The target is a thioredoxin domain-containing protein from Bacteroidia, possibly a single domain of it.

Target sequence: MKKLAFILGILLSVNIAYAGDGKQLAIGDKAVHTDVKMKDVSGAEISLSDASKENGLLVMFSCNTCPFVVAWEDRFNEVKEWADNNEVGMIVLNSNYQERDGADSFDEMKKKAEAEGYNFNYVVDKDSKIANAFGGQTTPHVFLFDGDMKLAYKGAIDDNYKDAEGVKQAYLKEALVSLGNDKNIAIAETKPLGCGIKRKVD

Starting nanobody, numbered sequentially along the chain: QVQLVESGGGLVQAEGSLRLSCLVSGDTSDWIELGWYRQAPGKQREFVARISYSGSIRYADSVRGRFTISKDNSKKTLYLQMGSLQPEDTAVYYCRLVALEYYWGQGTQVTVSS

Backbone model:
């Protein structure tokens, strides 16, 4: 009786464990900070809940100059199309607090989005708040939430950053299609590859 | 170790054409993207065109339809064919290679007279 109530109380009161100390969200965890407004390159203020659709939300950590982002970014608009086709929202976060006055400034984000023709929301994750709460590690790093905003997939976009035609395992595409068909995701977690997020560390 | 050397710049009259070349040398097995940037006096460096490892091409809106980026792997050379040149295209043009590090050439001057 007391141990069950204490465990329930700890789970409710210590959701801080996955939010506060840099630990990464686990599969099945709820997204947090879903109401925090973030400035999009369009000038709009957009939250995770604003970006969500019926079948969920894809959150991707990115930046302007990481070579792994540059290598994968030709696929980003296609990822948006896959998400749309499966009624999943997409939002891309620049969490590089340490580069906010330079390479990852809002002005540089606008230039990058225009040069690459981004067809998705690209927002400032101020003070790395979302990256720190999710435990984002690299750029790119994807966190795919289902329609209940529970984490359903995390990791890499696919298994070949350099060559889209050489992809053997299309992790994110398969996860999006599974969500869109109300099916379990076969590979729910992969190792991300990229540059470390230049986060705010207090 | 990686070096980029631009050539083909010069003075040209409006509506004229130029072809820029960028010779790429050194170990480039890890290359991801090759591109052209330009910087006019008193302005920030701006994107012109790029080609990715997979062959995907992007152009700045200001040059789309007038400029063509291409590469010749056998000659290890990136090209920018510039047509219908206008005085606003006057700038120093830089070649850039993205790998795990960024590499820039020294630039070549393009001057378009009216």
């Amino acid at each position: 009786m007391k141990k069950l109530a204490f465990i329930l109380g700890i789970l409710l009161s210590v959701n801080i464990a996955y939010a506060g100390d840099g630990k990464q969200l686990a599969i099945g965890d709820k997204a947090v900070h879903t109401d925090v407004k973030m400035k999009d390159v369009s000038g709009a203020e957009i939250s995770l809940s604003d970006a969500s659709k019926e079948n969920g939300l894809l959150v991707m950590f990115s930046c302007n100059t990481c070579p792994f982002v540059v290598a994968w970014e030709d696929r980003f608009n296609e990822v948006k199309e896959w998400a749309d086709n499966n009624e999943v929202g997409m939002i891309v976060l620049n969490s590089n607090y340490q580069e906010r006055d330079g390479a990852d400034s809002f002005d540089e984000m606008k230039k990058k989005a225009e040069a690459e023709g981004y067809n998705f929301n690209y927002v400032v994750d101020k003070d790395s708040k979302i990256a720190n709460a999710f435990g984002g590690q690299t750029t790119p790093h994807v966190f795919l939430f289902d329609g209940d905003m529970k984490l359903a997939y995390k990791g890499a976009i696919d298994d070949n950053y350099k060559d889209a035609e050489g992809v053997k395992q299309a992790y994110l595409k398969e996860a999006l299609v599974s969500l869109g068909n109300d099916k379990n995701i076969a590979i729910a977690e992969t190792k991300p590859l990229g540059c470390g997020i230049k986060r705010k560390v207090d | 170790q990686v070096q980029l050397v631009e050539s083909g710049g010069g003075l040209v009259q409006a509506e004229g054409s130029l072809r820029l070349s960028c010779l790429v040398s050194g170990d480039t097995s890890d290359w991801i993207e090759l591109g052209w940037y330009r910087q006019a006096p008193g302005k920030q460096r701006e994107f012109v065109a790029r080609i990715s490892y997979s062959g995907s091409i992007r152009y700045a809106d200001s040059v789309r339809g007038r400029f063509t980026i291409s590469k010749d792997n056998s000659k290890k050379t990136l090209y920018l064919q510039m047509g219908s040149l206008q005085p606003e295209d006057t700038a120093v043009y830089y070649c850039r290679l993205v790998a795990l590090e960024y590499y820039w050439g020294q630039g070549t001057q393009v001057t378009v007279s009216s």

All structures and effects on binding here are computed predictions, not measurements.

Trial 1 made R50E in the binder's CDR2, and the predicted binding outlook was strongly negative. R50 had formed salt bridges with the target's D74 and E116, whereas the variant had no reliable pose. Glutamate probably turned attraction to these acidic helix residues into repulsion.

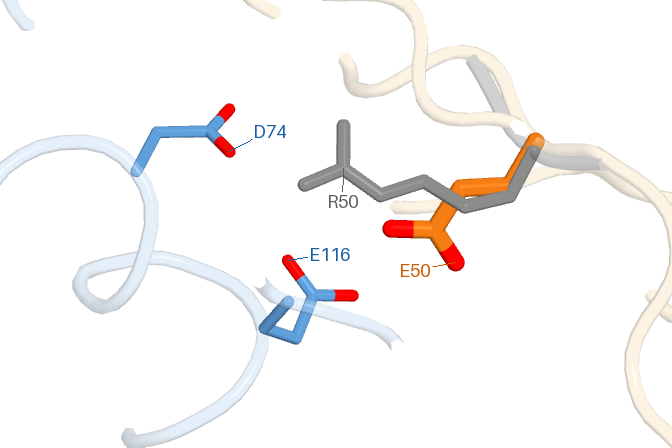
R50E overlaid on the earlier pose beside D74 and E116, with the old side chain gray, the new one orange and target residues blue. Here and below, any dashes link polar atoms that lie close in one sampled model; the discussion ignores those that don't recur across predictions.

In trial 2, the R58H form, also in CDR2, was predicted to perform far worse than the running best. R58 had lain against target E116 and hydrogen-bonded to its backbone. No dependable pose emerged with histidine, which may lack the reach for those contacts.

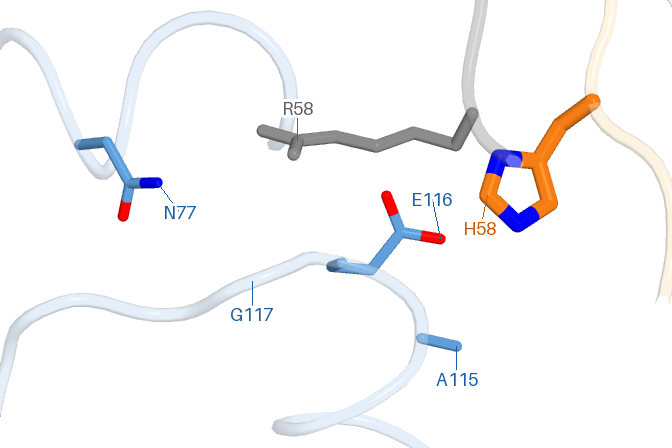
R58H near target A115, E116 and G117.

With R50H in trial 3, predicted binding was greatly diminished, and the model could not settle on a complex. Histidine is shorter than arginine and mostly uncharged, so avoiding repulsion was apparently not enough: target D74 and E116 seemed to need a positive partner.

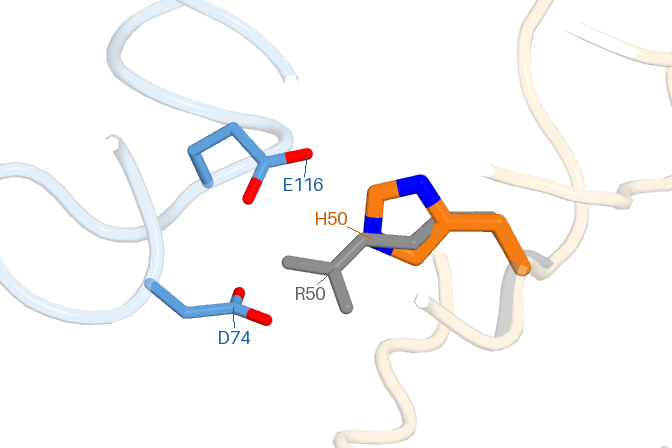
R50H overlaid on the earlier pose beside target D74 and E116.

After S29T in CDR1, trial 4's binder was expected to bind about as before. Both residues made a backbone hydrogen bond with target K162, which an extra methyl group would hardly disturb. S29 stayed.

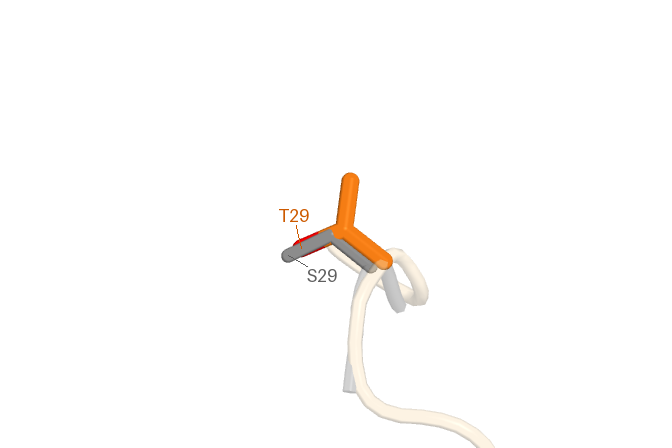
S29T, with no target residue close enough to be drawn.

Trial 5 combined S29G with Y102E in CDR3, and the computed outlook was strongly negative. S29 had bonded to target K162, while Y102 had rested on target T65 and hydrogen-bonded to its backbone. The variant's placement was uncertain. Glycine may have loosened CDR1, or the aromatic ring may have been missed, but the effects could not be separated.

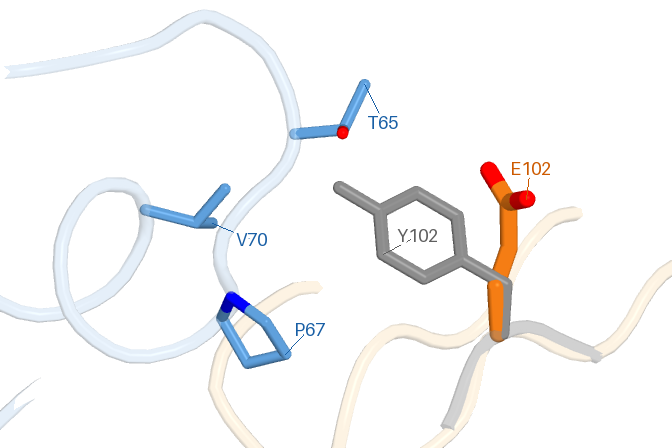
Y102E overlaid on the earlier pose near target T65, P67 and V70.

In trial 6, the I32V form, in CDR1, was predicted to outperform the running best. I32 had packed against the target's P67, V70 and A71; valine kept the last two and exchanged P67 for K162. The smaller hydrophobic side chain may have let CDR1 sit more comfortably between helix and loop. I32V was carried forward.

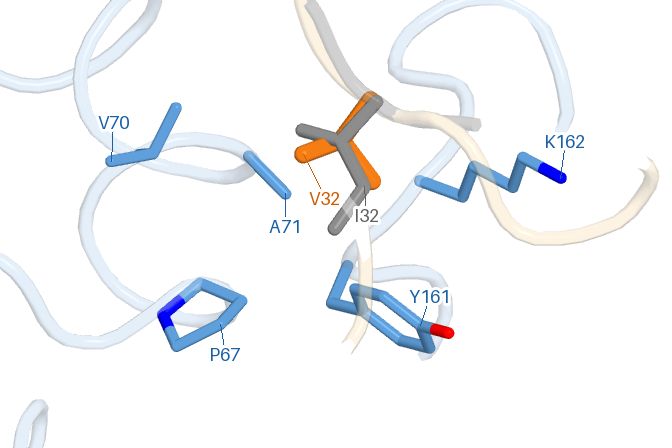
I32V among target P67, V70, A71 and K162.

Trial 7 paired D30I in CDR1 with A99L in CDR3, and modelled binding fell sharply. D30 had only grazed target K162, and A99 target P67. The variant had no convincing pose, and such marginal contacts did not explain why.

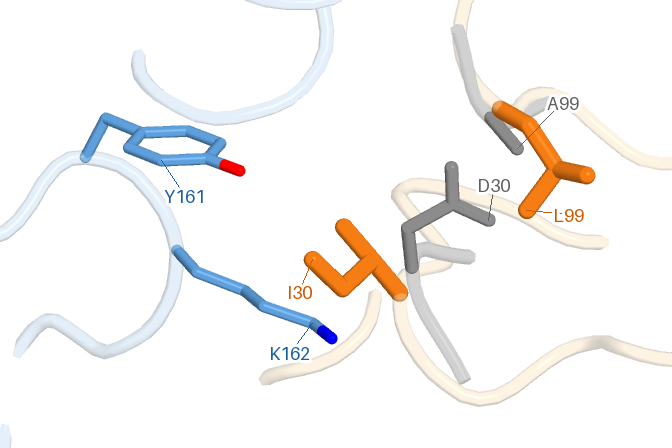
D30I and A99L overlaid on the earlier pose, with target Y161 and K162.

After Y53R in CDR2, trial 8's binder was expected to bind much like the running best. Y53 had packed on target K162 and D163; arginine kept only K162 and brought a like charge near it. Elsewhere, binder S29 lost its bond to K162, while binder D30 gained packing and a salt bridge with it. Gains and losses plausibly cancelled, and Y53 stayed.

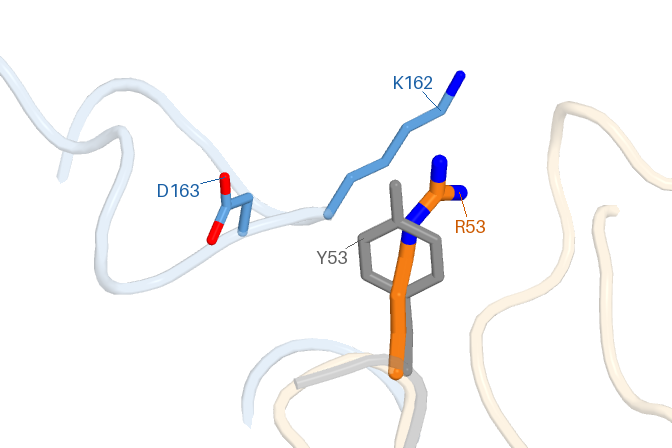
Y53R beside target K162 and D163.

For L100Q in CDR3, trial 9's predicted outlook was very unfavorable. L100 had covered target F68, and with glutamine the binder could not be placed reliably. A polar amide is probably a poor substitute for leucine against an aromatic ring.

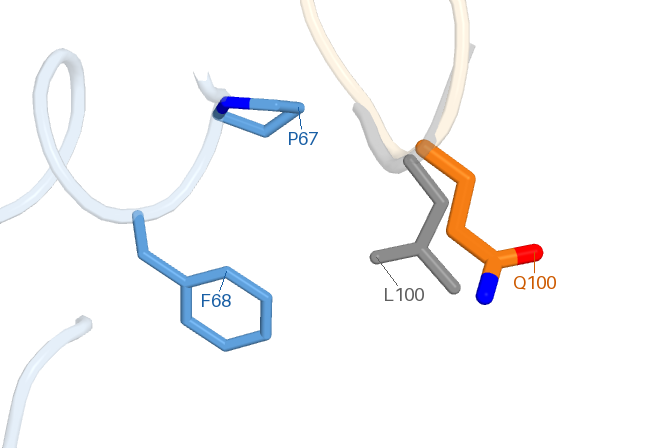
L100Q overlaid on the earlier pose near target P67 and F68.

In trial 10, the V98F form, also in CDR3, was computed to fare far worse than the running best. V98 had nestled against target P67 and V70, but no trustworthy pose was found with phenylalanine. The side chain was still hydrophobic, so the ring's bulk or shape was the likely problem.

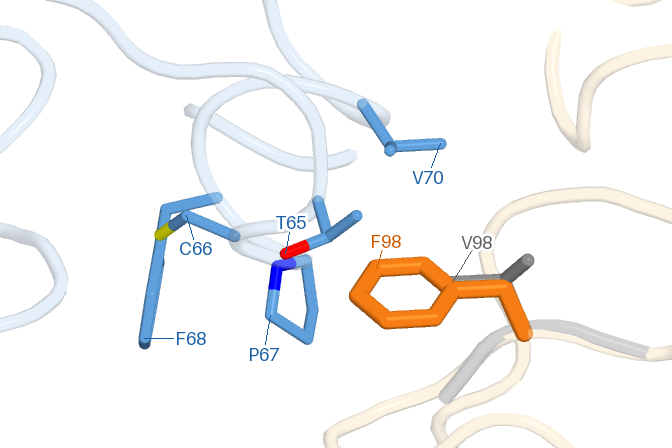
V98F overlaid on the earlier pose near target P67, F68 and V70.

With S52R in CDR2, trial 11 showed enhanced predicted binding. S52 had hydrogen-bonded to target D74. Arginine formed salt bridges with the target's E73, D74 and E116, packed on V70 and E73, and bonded to the V70 backbone. Binder R58 also gained a salt bridge with E116.

Pairing with this acidic cluster apparently outweighed the costs. R52 lay near the like charge of target K112, binder V98 slipped off target V70, and the framework's Q44 and F47 lost contact with target K111 and A115, respectively. S52R joined the running best.

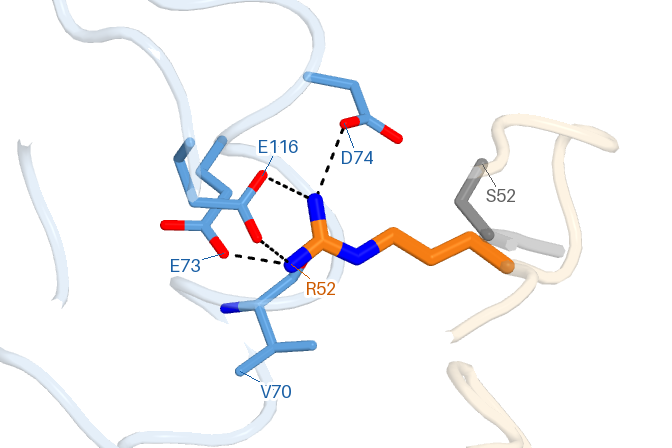
S52R among target V70, E73, D74 and E116.

After Y53F and V98I together, trial 12's binder was expected to bind tighter. F53 packed on target K162 and D163 as tyrosine had, suggesting that the hydroxyl was dispensable. I98, one carbon larger than valine, kept target P67 and regained V70. Binder V32 lost its K162 contact, and binder R52 and R58 lost hydrogen bonds to the backbones of target V70 and E116, respectively. Snugger packing may have helped, but neither substitution was tested alone. Both were carried forward.

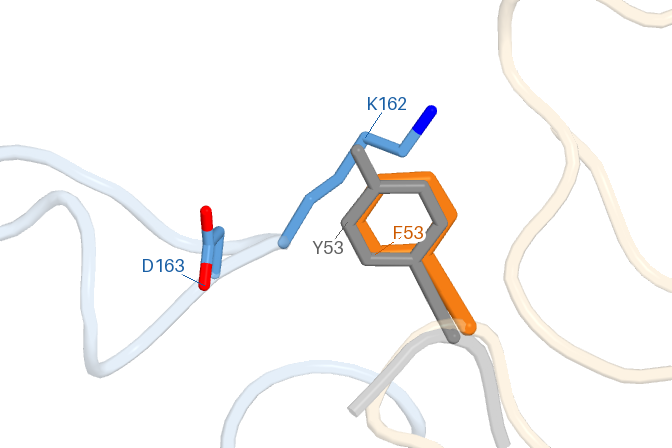
Y53F beside target K162 and D163.

Trial 13 combined E33Y in CDR1 with S54R in CDR2, and the predicted outlook was strongly negative. E33 had packed on target V70, and S54 had hydrogen-bonded to target D74. The variant gave no clear binding arrangement. Either larger side chain might have crowded the interface, so arginine near an acidic residue was no guarantee of a gain.

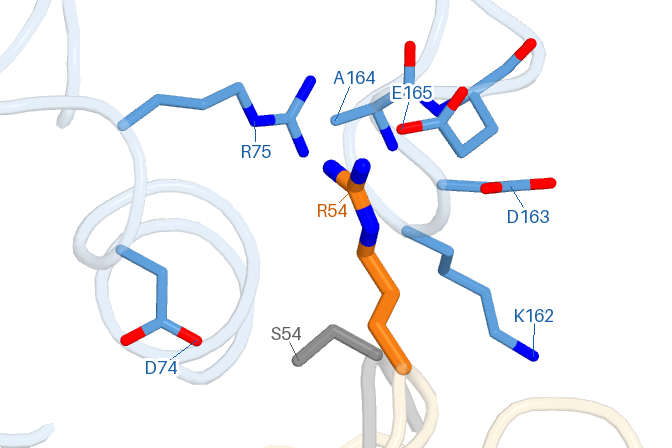
S54R overlaid on the earlier pose near target D74, R75, K162 and D163.

In trial 14, the form with R50H and R52P was predicted to fall far below the running best, and its pose was unresolved. R50 had paired with target E116, and R52 with E73, D74 and E116. Losing both charges probably left that cluster poorly matched, and proline may also have distorted CDR2. R50H had already been costly alone, so proline's share was unclear.

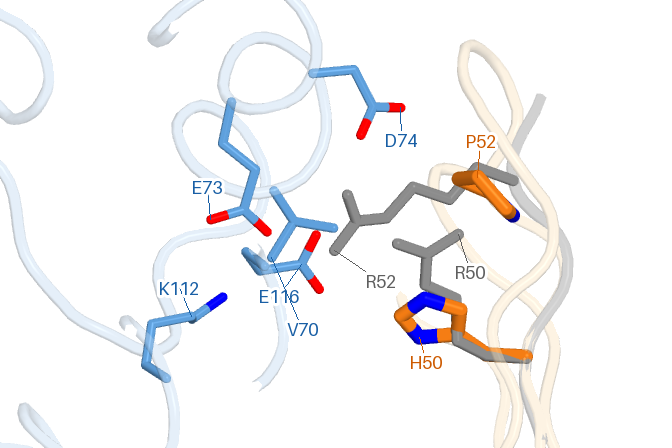
R52P and R50H overlaid on the earlier pose near target E73, D74 and E116.

With S29F and R58S in trial 15, computed binding was greatly diminished, and no credible pose remained. S29 had made its backbone bond with target K162. R58 had packed on target A115, bonded to its backbone and formed a salt bridge with target E116. Serine at 58 lacks both the reach and the charge, though the bulky F29 could also have contributed.

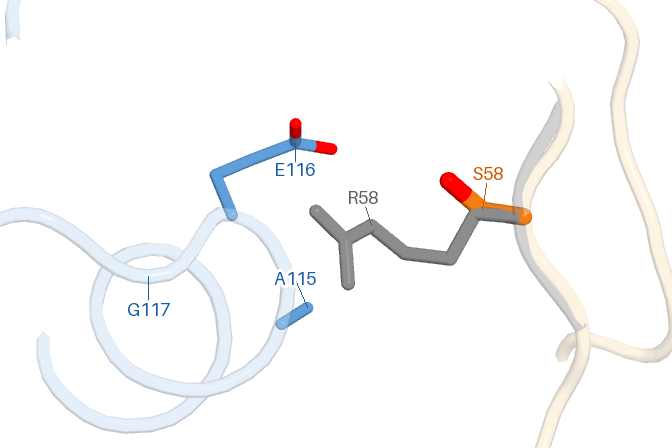
R58S overlaid on the earlier pose near target A115, E116 and G117.

After F53W and R58M, trial 16's binder was expected to bind more loosely. W53 kept the packing on target K162 and D163. M58 lay against target A115 and E116 but made neither the hydrogen bond nor the salt bridge, and binder S54 lost its bond to target D74. Methionine seemed to supply arginine's length without its polar contacts, although tryptophan may have shared in the decline.

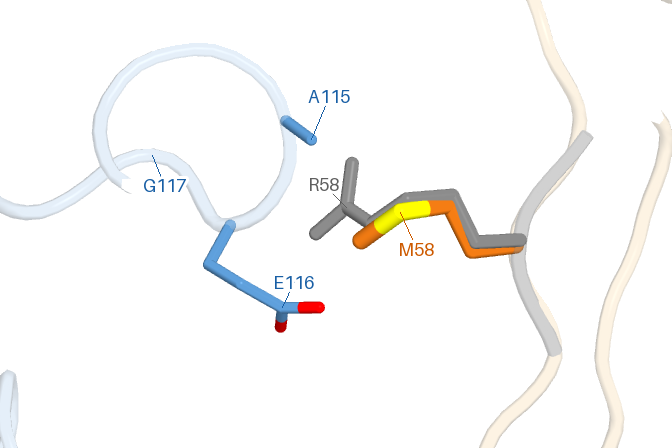
R58M near target A115, E116 and G117.

The best design overall came from trial 12 and carried I32V, S52R, Y53F and V98I. It had a confidently modelled interface and was predicted to bind far better than the start.

Final sequence: QVQLVESGGGLVQAEGSLRLSCLVSGDTSDWVELGWYRQAPGKQREFVARIRFSGSIRYADSVRGRFTISKDNSKKTLYLQMGSLQPEDTAVYYCRLIALEYYWGQGTQVTVSS

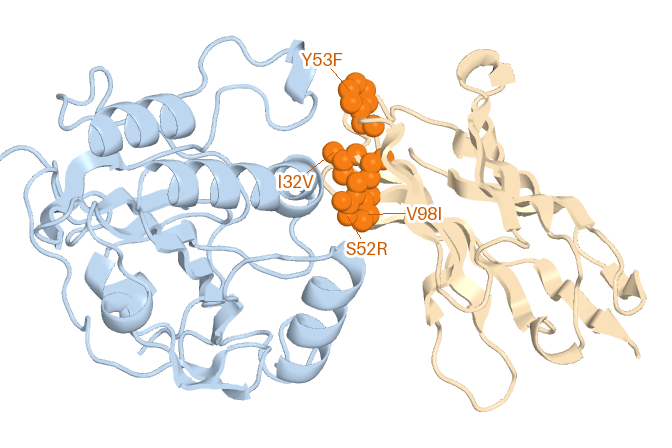
The final complex, with the target pale blue, the binder pale orange and side chains that differ from the start as orange spheres.

For this target, the predictions favor long, positive side chains facing its acidic helical surface: binder R52 against E73, D74 and E116, with R50 and R58 also pairing with E116. Beside them, they favor modestly sized hydrophobic residues: binder V32 on A71, I98 on P67 and V70, and L100 on F68. At the target's loops, the favored design placed F53 on K162 and D163 and Y102 on T65, with binder S29 and W31 making backbone hydrogen bonds with K162. It also kept binder E33 on V70 and the small, polar S54 on D74.

The predictions argue against removing or reversing the charge at binder position 50, replacing R58 with a shorter or neutral residue, putting a bulky ring at 98, or making 100 polar. Enlarging 33 and 54 together, or 30 and 99 together, was also disfavored, though the responsible position in each pair remained unknown.